# Fitting a helical minibinder to a plasmid stabilization protein

One phenylalanine sits on a helix at this binding site, with an isoleucine, a leucine and two tyrosines for company and polar side chains around them. It belongs to our target, a plasmid stabilization protein from Sphingomonadaceae, possibly a single domain of it.

Target sequence: MRSLRISARAQAQLRKISAYIARESGHRGLADAFRRRLVQKGRRLASFPGTLGTARTDLGPDIRSTPVANYILIFRYTADTVDVLAVLHASCDTIAHFEAG

Starting binder, 76 residues: SNKSIKELIKELFDIVNKGKKISEDIVDAYFMAFLSNLGKFTKSQIEKLKDLIKKKRPELYEKHKDIINEVLKKVS

Predicted structure:
């Protein structure tokens, strides 16, 4: 079982997503639940004994992606971790946004 | 700002019933909140909400049916 790590960039993206949900819904509780669901997806990736998600060699070696709602977790496996590298909206140009950050 | 889960269910019901604009992300957020608070509402409340969504916004139901059904399965 691997540990979950969330990069500073992905943490900032999660905060922005949470702020968007809070503003658009008017409810901090909905924003908190949404953020927890995104993080819980990362925890499931880390607890699974194999590999999950879609290989993204276009983004780099060992990079994978998986959808959650209208967002995409960009992550990688190491021997001991799942590293969440970015959390991007599915409508984004993933290569451009991943490389810009 | 701190609405109960029952109030949030009613709020989403009213949004759908009145035909108000709502994004898929916000609908997901409502159902994720319901899934995180299973002891604070009844199956009947979610069934009524599901039936309304299915009737008035079938495209929204099809998009979200998996999380809706997960809430219904676990709320009993």
């Amino acid at each position: 079982m691997r540990s979950l790590r969330i990069s500073a960039r992905a943490q900032a993206q999660l905060r922005k997503i949470s702020a968007y949900i809070a503003r658009e819904s008017g409810h901090r509780g909905l924003a908190d639940a949404f953020r927890r669901r995104l993080v819980q997806k990362g925890r499931r990736l880390a607890s699974f004994p194999g590999t999950l998600g879609t290989a993204r060699t276009d983004l780099g070696p060992d990079i994978r992606s998986t959808p959650v709602a209208n967002y995409i977790l960009i992550f990688r496996y190491t021997a001991d971790t799942v590293d969440v590298l970015a959390v991007l909206h599915a409508s984004c140009d993933t290569i451009a946004h991943f490389e810009a950050g | 700002s701190n609405k109960s889960i029952k109030e949030l269910i009613k709020e989403l019901f009213d949004i759908v019933n009145k035909g108000k604009k709502i994004s898929e992300d916000i609908v997901d957020a409502y159902f994720m909140a319901f899934l995180s608070n299973l002891g604070k509402f009844t199956k009947s409340q979610i069934e009524k909400l599901k039936d309304l969504i299915k009737k008035k916004r079938p495209e929204l139901y099809e998009k979200h049916k998996d999380i809706i059904n997960e809430v219904l399965k676990k709320v009993s």

All structures and effects here come from comparing computer predictions, not from measurements. Each candidate is built on the running best and judged against it. Binder residues are spelled out (alanine 29), while target residues take three-letter names (Phe34).

## The second helix and its surroundings

The binder's second helix supplies most of the starting contacts, and the first candidate changes its tyrosine 30, which rests against the target's Leu30, to phenylalanine. Per the predictions, this appears to compromise binding. No reliable bound arrangement emerges. Only a hydroxyl is gone, so that group may matter, though the contacts don't show how.

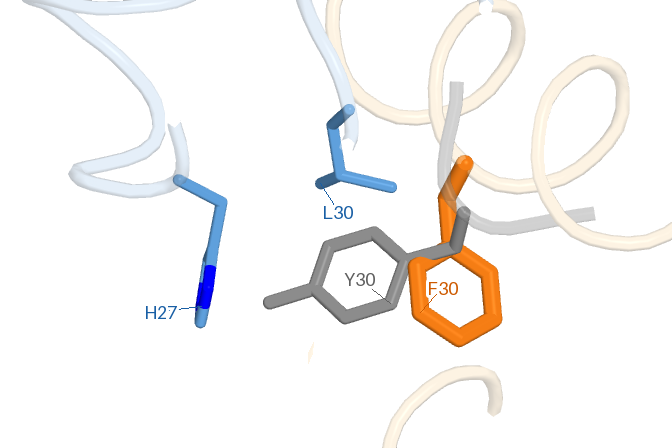
Tyrosine 30 to phenylalanine near the target's His27 and Leu30, with the old side chain gray, the new one orange and target residues blue. In every panel, a dashed line is a polar contact in that particular model; the description keeps to bonds found in a majority of the models.

Glutamate 70, on the fourth helix, has no consistent contact with the target and becomes aspartate. With this replacement, the modelled interaction is essentially undisturbed. The shorter acid finds no partner either, and a few contacts shuffle elsewhere. The starting design stays.

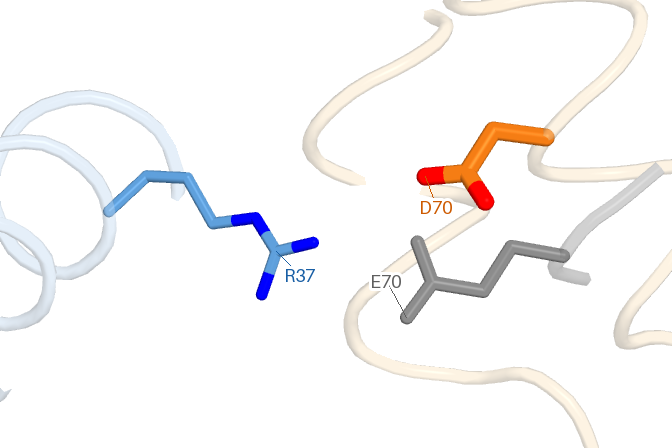
Glutamate 70 to aspartate, with the target's Arg37.

Next is alanine 33 to arginine, where the alanine just grazes Leu30 and Ala33. Bearing it, the binder is predicted to bind far less strongly. The complex no longer settles convincingly, perhaps because a long, positive side chain is unwelcome near the target's Arg36.

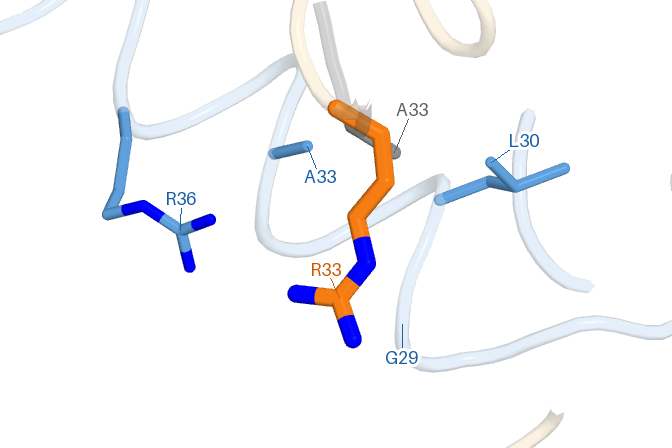
Alanine 33 to arginine, with the target's Gly29, Leu30, Ala33 and Arg36.

Alanine 29, nestled against Leu30 and Phe34, also gets an arginine. The model's verdict is severely impaired binding. It cannot place the binder with confidence, and a spot that suits a methyl group probably has little room for a bulky charge.

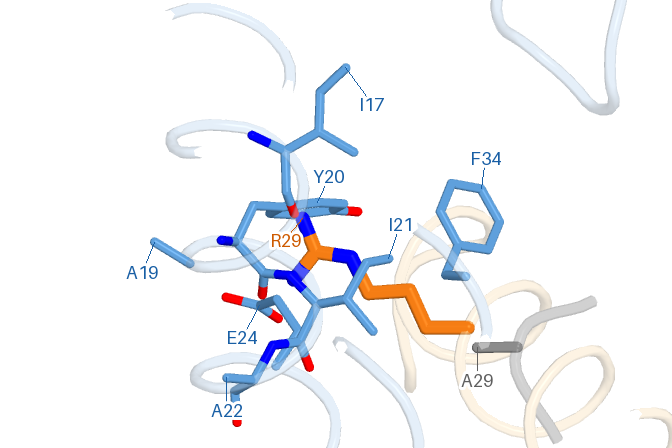
Alanine 29 to arginine, laid onto the earlier pose, with the target's Tyr20, Ile21 and Phe34.

Aspartate 25 leans on Tyr20 and hydrogen-bonds to Asn70, and this candidate makes it threonine. Basically, that pushes predicted binding sharply upward. Threonine touches Tyr20, Ile21 and Tyr71 and hydrogen-bonds to Tyr71, while aspartate 28 gains a bond to the Asn70 backbone and glutamate 24 loses its bond to Asn70. A methyl and a hydroxyl, with no charge, likely suit this partly oily spot. This becomes the running best.

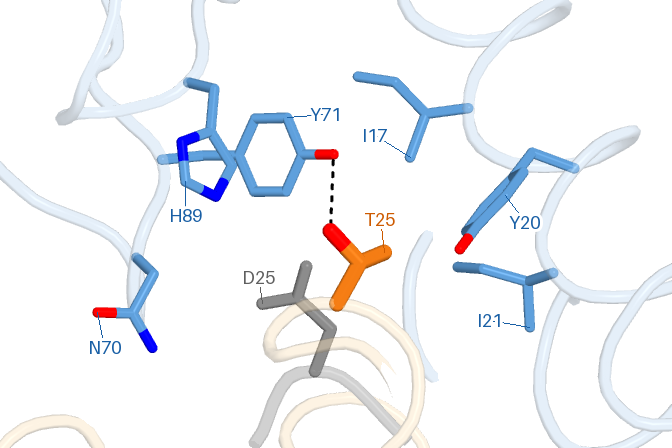
Aspartate 25 to threonine, with the target's Tyr20, Ile21, Asn70 and Tyr71.

Methionine 32 now lies across Ala33, Phe34 and Arg37, and is trimmed to alanine. In the calculations, the replacement appears neutral. Alanine misses Phe34, but aspartate 28 picks it up and trades its Asn70 bonds for a salt bridge with Arg37, which may compensate. Methionine stays.

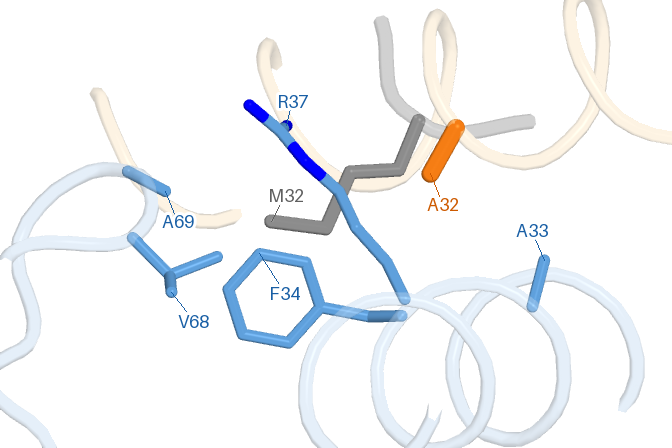
Methionine 32 to alanine, with the target's Ala33, Phe34 and Arg37.

Alanine 33, still only brushing Leu30 and Ala33, now becomes histidine. The computed interaction is about as strong as before. The ring settles against Gly29, Leu30 and Ala33 and hydrogen-bonds to the Gly29 backbone. So something larger can fit, yet the extra contacts bring no clear benefit, and the replacement is not kept.

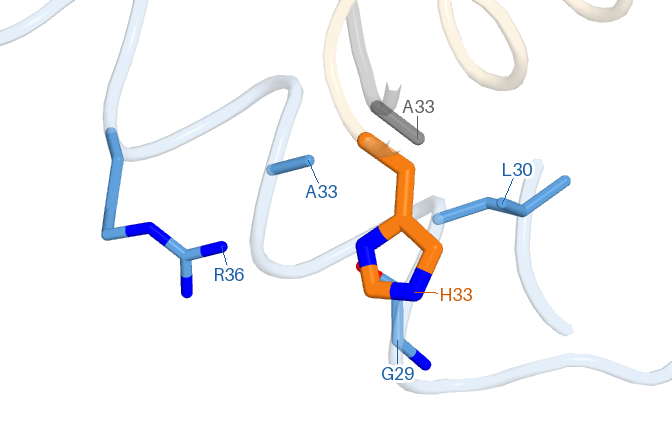
Alanine 33 to histidine, with the target's Gly29, Leu30 and Ala33.

## The His27 loop and the Asn70 loop

On the binder's first helix, leucine 8 sits against the target's His27. The replacement is leucine 8 to methionine. Carrying it, the binder is expected to bind less strongly. Methionine touches Leu30 instead, which suggests that leucine's branched shape is a better match for His27.

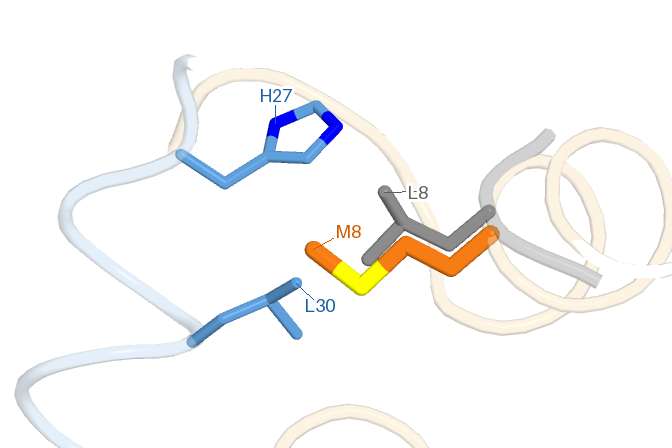
Leucine 8 to methionine, with the target's His27 and Leu30.

The same His27 contact is at stake in leucine 8 to arginine. Here the model reports badly impaired binding. Arginine also shifts to Leu30, and placing a charge beside that hydrocarbon plausibly adds to the cost.

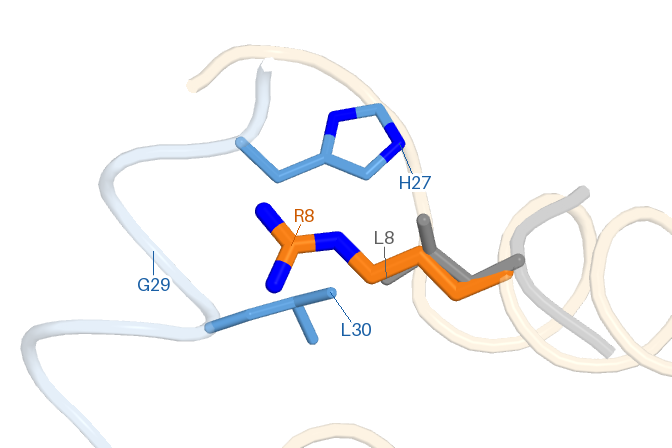
Leucine 8 to arginine, with the target's His27, Gly29 and Leu30.

Aspartate 28 touches Ala69 and Asn70, hydrogen-bonding to Asn70 twice, including once through its backbone. Changing it to tyrosine moves predicted binding upward. The ring keeps both neighbors and adds Phe34, while threonine 25 also reaches Phe34 and switches its hydrogen bond from Tyr71 to Asn70. Covering the phenylalanine seems to outweigh the lost polar bonds. This is the new running best.

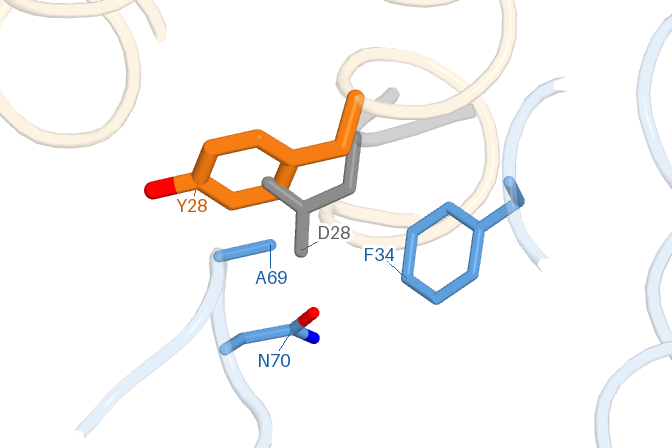
Aspartate 28 to tyrosine, with the target's Phe34, Ala69 and Asn70.

Two replacements come together: leucine 8 to histidine, beside His27, and glutamate 70 to arginine, where the glutamate by now forms a salt bridge with Arg37. According to the run, the pair appears to compromise binding severely. Histidine touches His27 and hydrogen-bonds to it, but arginine has no lasting partner. Losing leucine or facing Arg37 with a like charge could each hurt, and the two can't be separated.

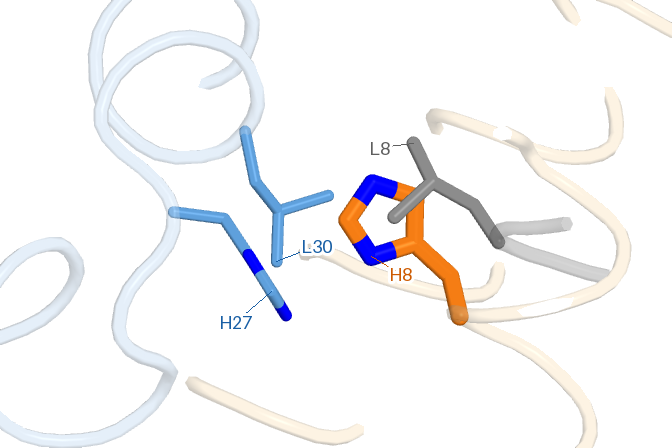
Leucine 8 to histidine, with the target's His27 and Leu30.

## Around Tyr20, Ile21 and Leu30

Isoleucine 26 fits among Tyr20, Ile21, Glu24 and Ser25, and becomes aspartate. Because of this, the modelled interaction is deeply undermined. No dependable pose remains. The acid likely removes hydrophobic packing and repels Glu24 as well.

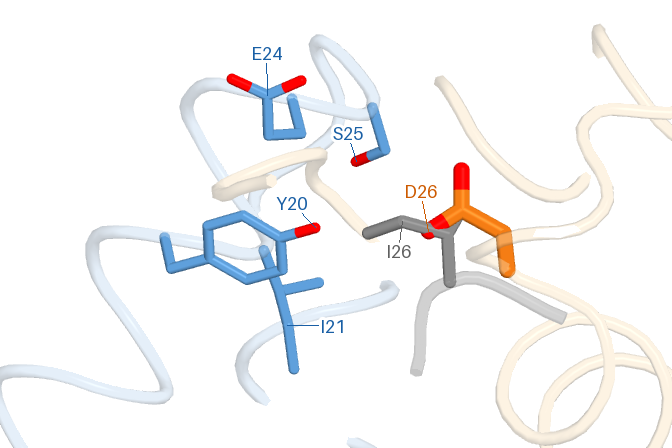
Isoleucine 26 to aspartate, laid onto the earlier pose, with the target's Tyr20, Ile21, Glu24 and Ser25.

Tyrosine 30, still against Leu30, is now replaced by isoleucine. This binder is predicted to hold the target far less strongly. Isoleucine hardly reaches Leu30, and other contacts slip, including the Arg37 salt bridge. Given the phenylalanine result, the position seems to need both tyrosine's ring and its hydroxyl.

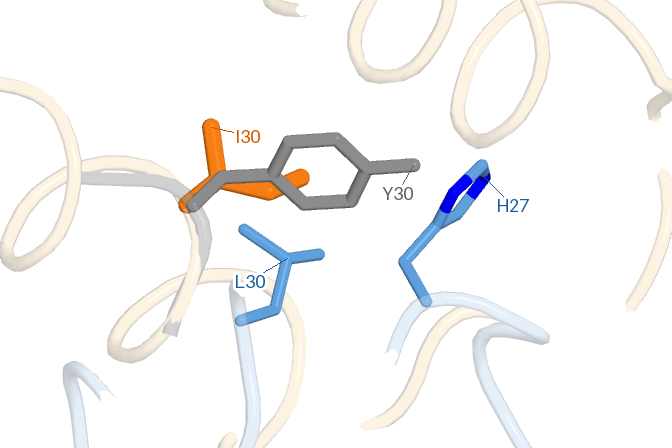
Tyrosine 30 to isoleucine, with the target's His27 and Leu30.

Threonine 25, touching Tyr20, Ile21 and Phe34 and bonded to Asn70, reverts to aspartate. The model returns much weaker binding. Aspartate hydrogen-bonds to Tyr20, Asn70 and His89, but loses Ile21 and Phe34, and tyrosine 28 lets go of Phe34 too. Extra hydrogen bonds apparently cannot replace that nonpolar fit.

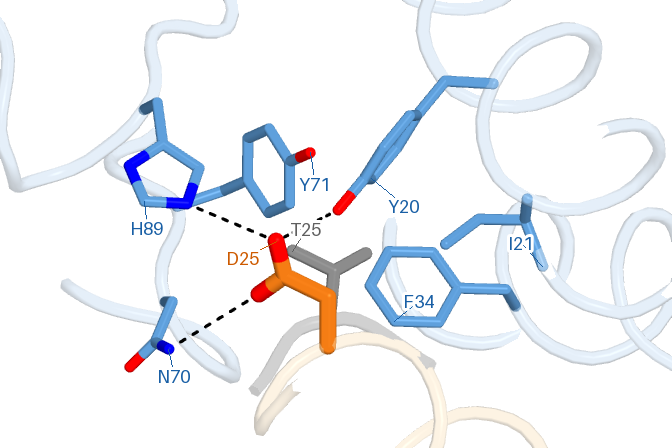
Threonine 25 to aspartate, with the target's Tyr20, Ile21, Phe34, Asn70 and His89.

Among those same neighbors, threonine 25 to tryptophan comes next. Put simply, it drives predicted binding steeply downward. The binder finds no credible placement, probably because the double ring is too big for this space.

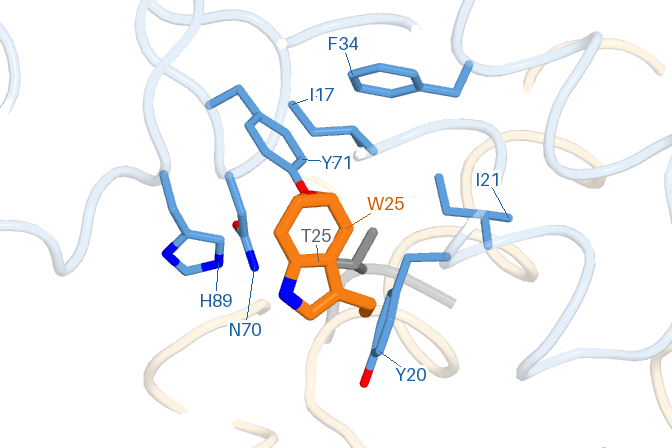
Threonine 25 to tryptophan, with the target's Tyr20, Ile21, Phe34 and Tyr71.

Serine 23, in the loop before the second helix, hydrogen-bonds to Tyr20 and is changed to tryptophan. Going by the predictions, this appears to damage binding greatly. The pose becomes uncertain. Tryptophan lacks the hydroxyl behind that bond, and its bulk may disturb the loop.

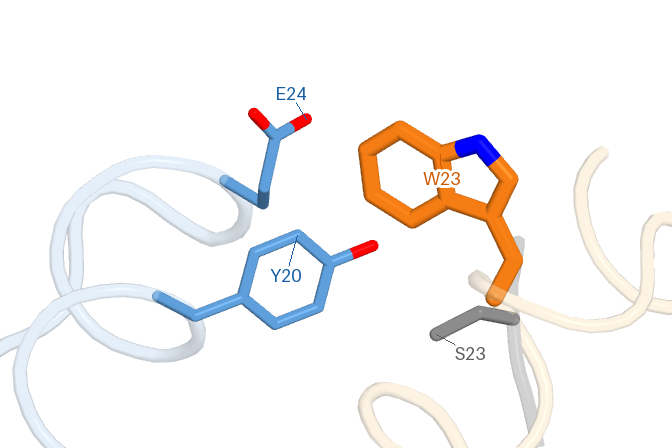
Serine 23 to tryptophan, with the target's Tyr20 and Glu24.

Alanine 29 to glutamine is paired with tyrosine 30 to phenylalanine. The alanine touches Ile21, Leu30 and Phe34, and the tyrosine touches Leu30. With both replacements, the computed interaction is heavily undermined. Again no trustworthy complex forms. Glutamine may crowd its neighbors, but phenylalanine alone unsettled the starting design, so the blame can't be assigned.

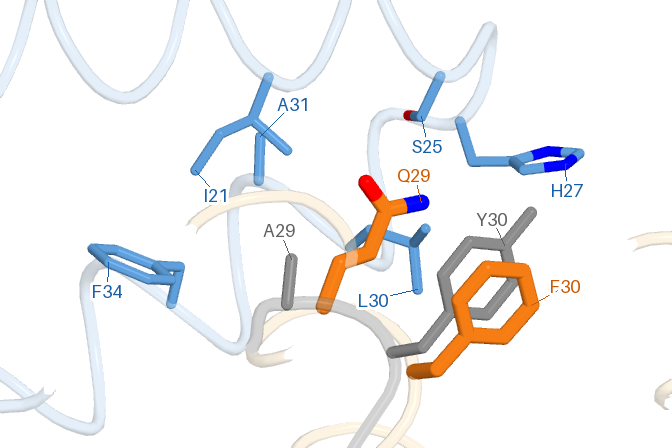
Alanine 29 to glutamine and tyrosine 30 to phenylalanine, laid onto the earlier pose, with the target's Ile21, Leu30 and Phe34.

## From Phe34 toward Arg36 and Arg37

This candidate combines tyrosine 28 to alanine, at the contact with Phe34, Ala69 and Asn70, with serine 36 to glutamate, where the serine skims Arg36. Bearing both, the binder is expected to bind with roughly unchanged strength. Alanine only brushes the tyrosine's partners, while glutamate meets Ala33 and forms a salt bridge with Arg36. A loss and a gain may cancel, though neither is tested alone. Neither is kept.

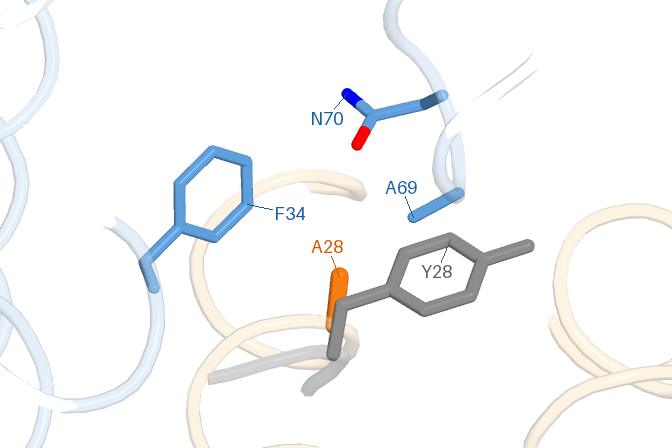
Tyrosine 28 to alanine, with the target's Phe34, Ala69 and Asn70.

Methionine 32 to tyrosine comes with alanine 33 to histidine. The methionine lies on Ala33, Phe34 and Arg37, and the alanine grazes Leu30 and Ala33. For this pair, the model gives improved binding. Tyrosine keeps methionine's partners and adds Ala69, while histidine again covers Gly29, Leu30 and Ala33 and bonds to the Gly29 backbone. Histidine alone was neutral in an earlier design, which hints at the tyrosine, but the two may cooperate. Both are carried forward.

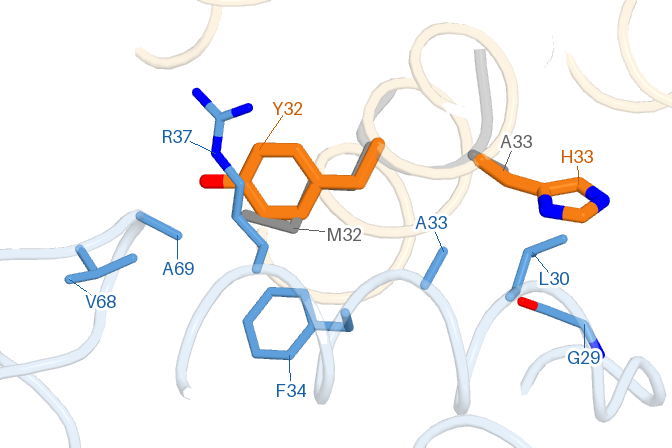
Methionine 32 to tyrosine and alanine 33 to histidine, with the target's Gly29, Leu30, Ala33, Phe34, Arg37 and Ala69.

## The whole interface

That last candidate is the best overall, with threonine 25, tyrosine 28, tyrosine 32 and histidine 33. It has a confidently modelled interface and is predicted to bind far better than the start.

Final binder: SNKSIKELIKELFDIVNKGKKISETIVYAYFYHFLSNLGKFTKSQIEKLKDLIKKKRPELYEKHKDIINEVLKKVS

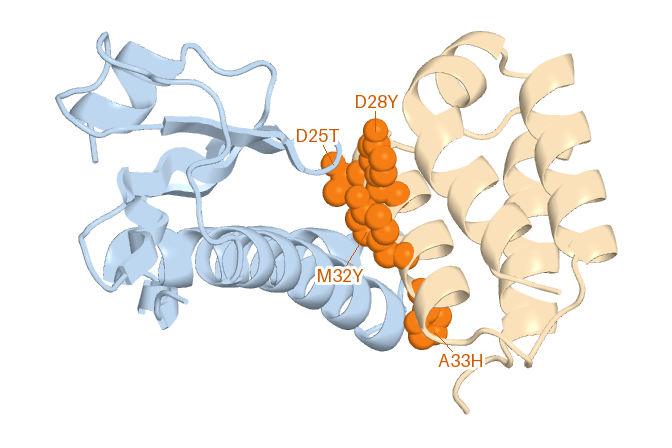
The final complex, with the target pale blue, the binder pale orange and side chains that differ from the start as orange spheres.

The predictions favor a second helix that fits closely over the target's Tyr20, Ile21, Leu30 and Phe34. At its core they prefer small, uncharged threonine at 25, hydrophobic isoleucine at 26, tiny alanine at 29 and tyrosine at 30. Larger rings are welcome around Phe34: tyrosine at 28, and tyrosine at 32 together with histidine at 33. At the edges, they favor keeping leucine 8 against His27, serine 23 bonded to Tyr20 and, more tentatively, glutamate 70 opposite Arg37.

They argue against acids at 25 and 26, tryptophan at 23 and 25, and arginine at 8, 29 and 33. Extra hydrogen bonds look like a poor trade here whenever they cost contact with the target's hydrophobic center.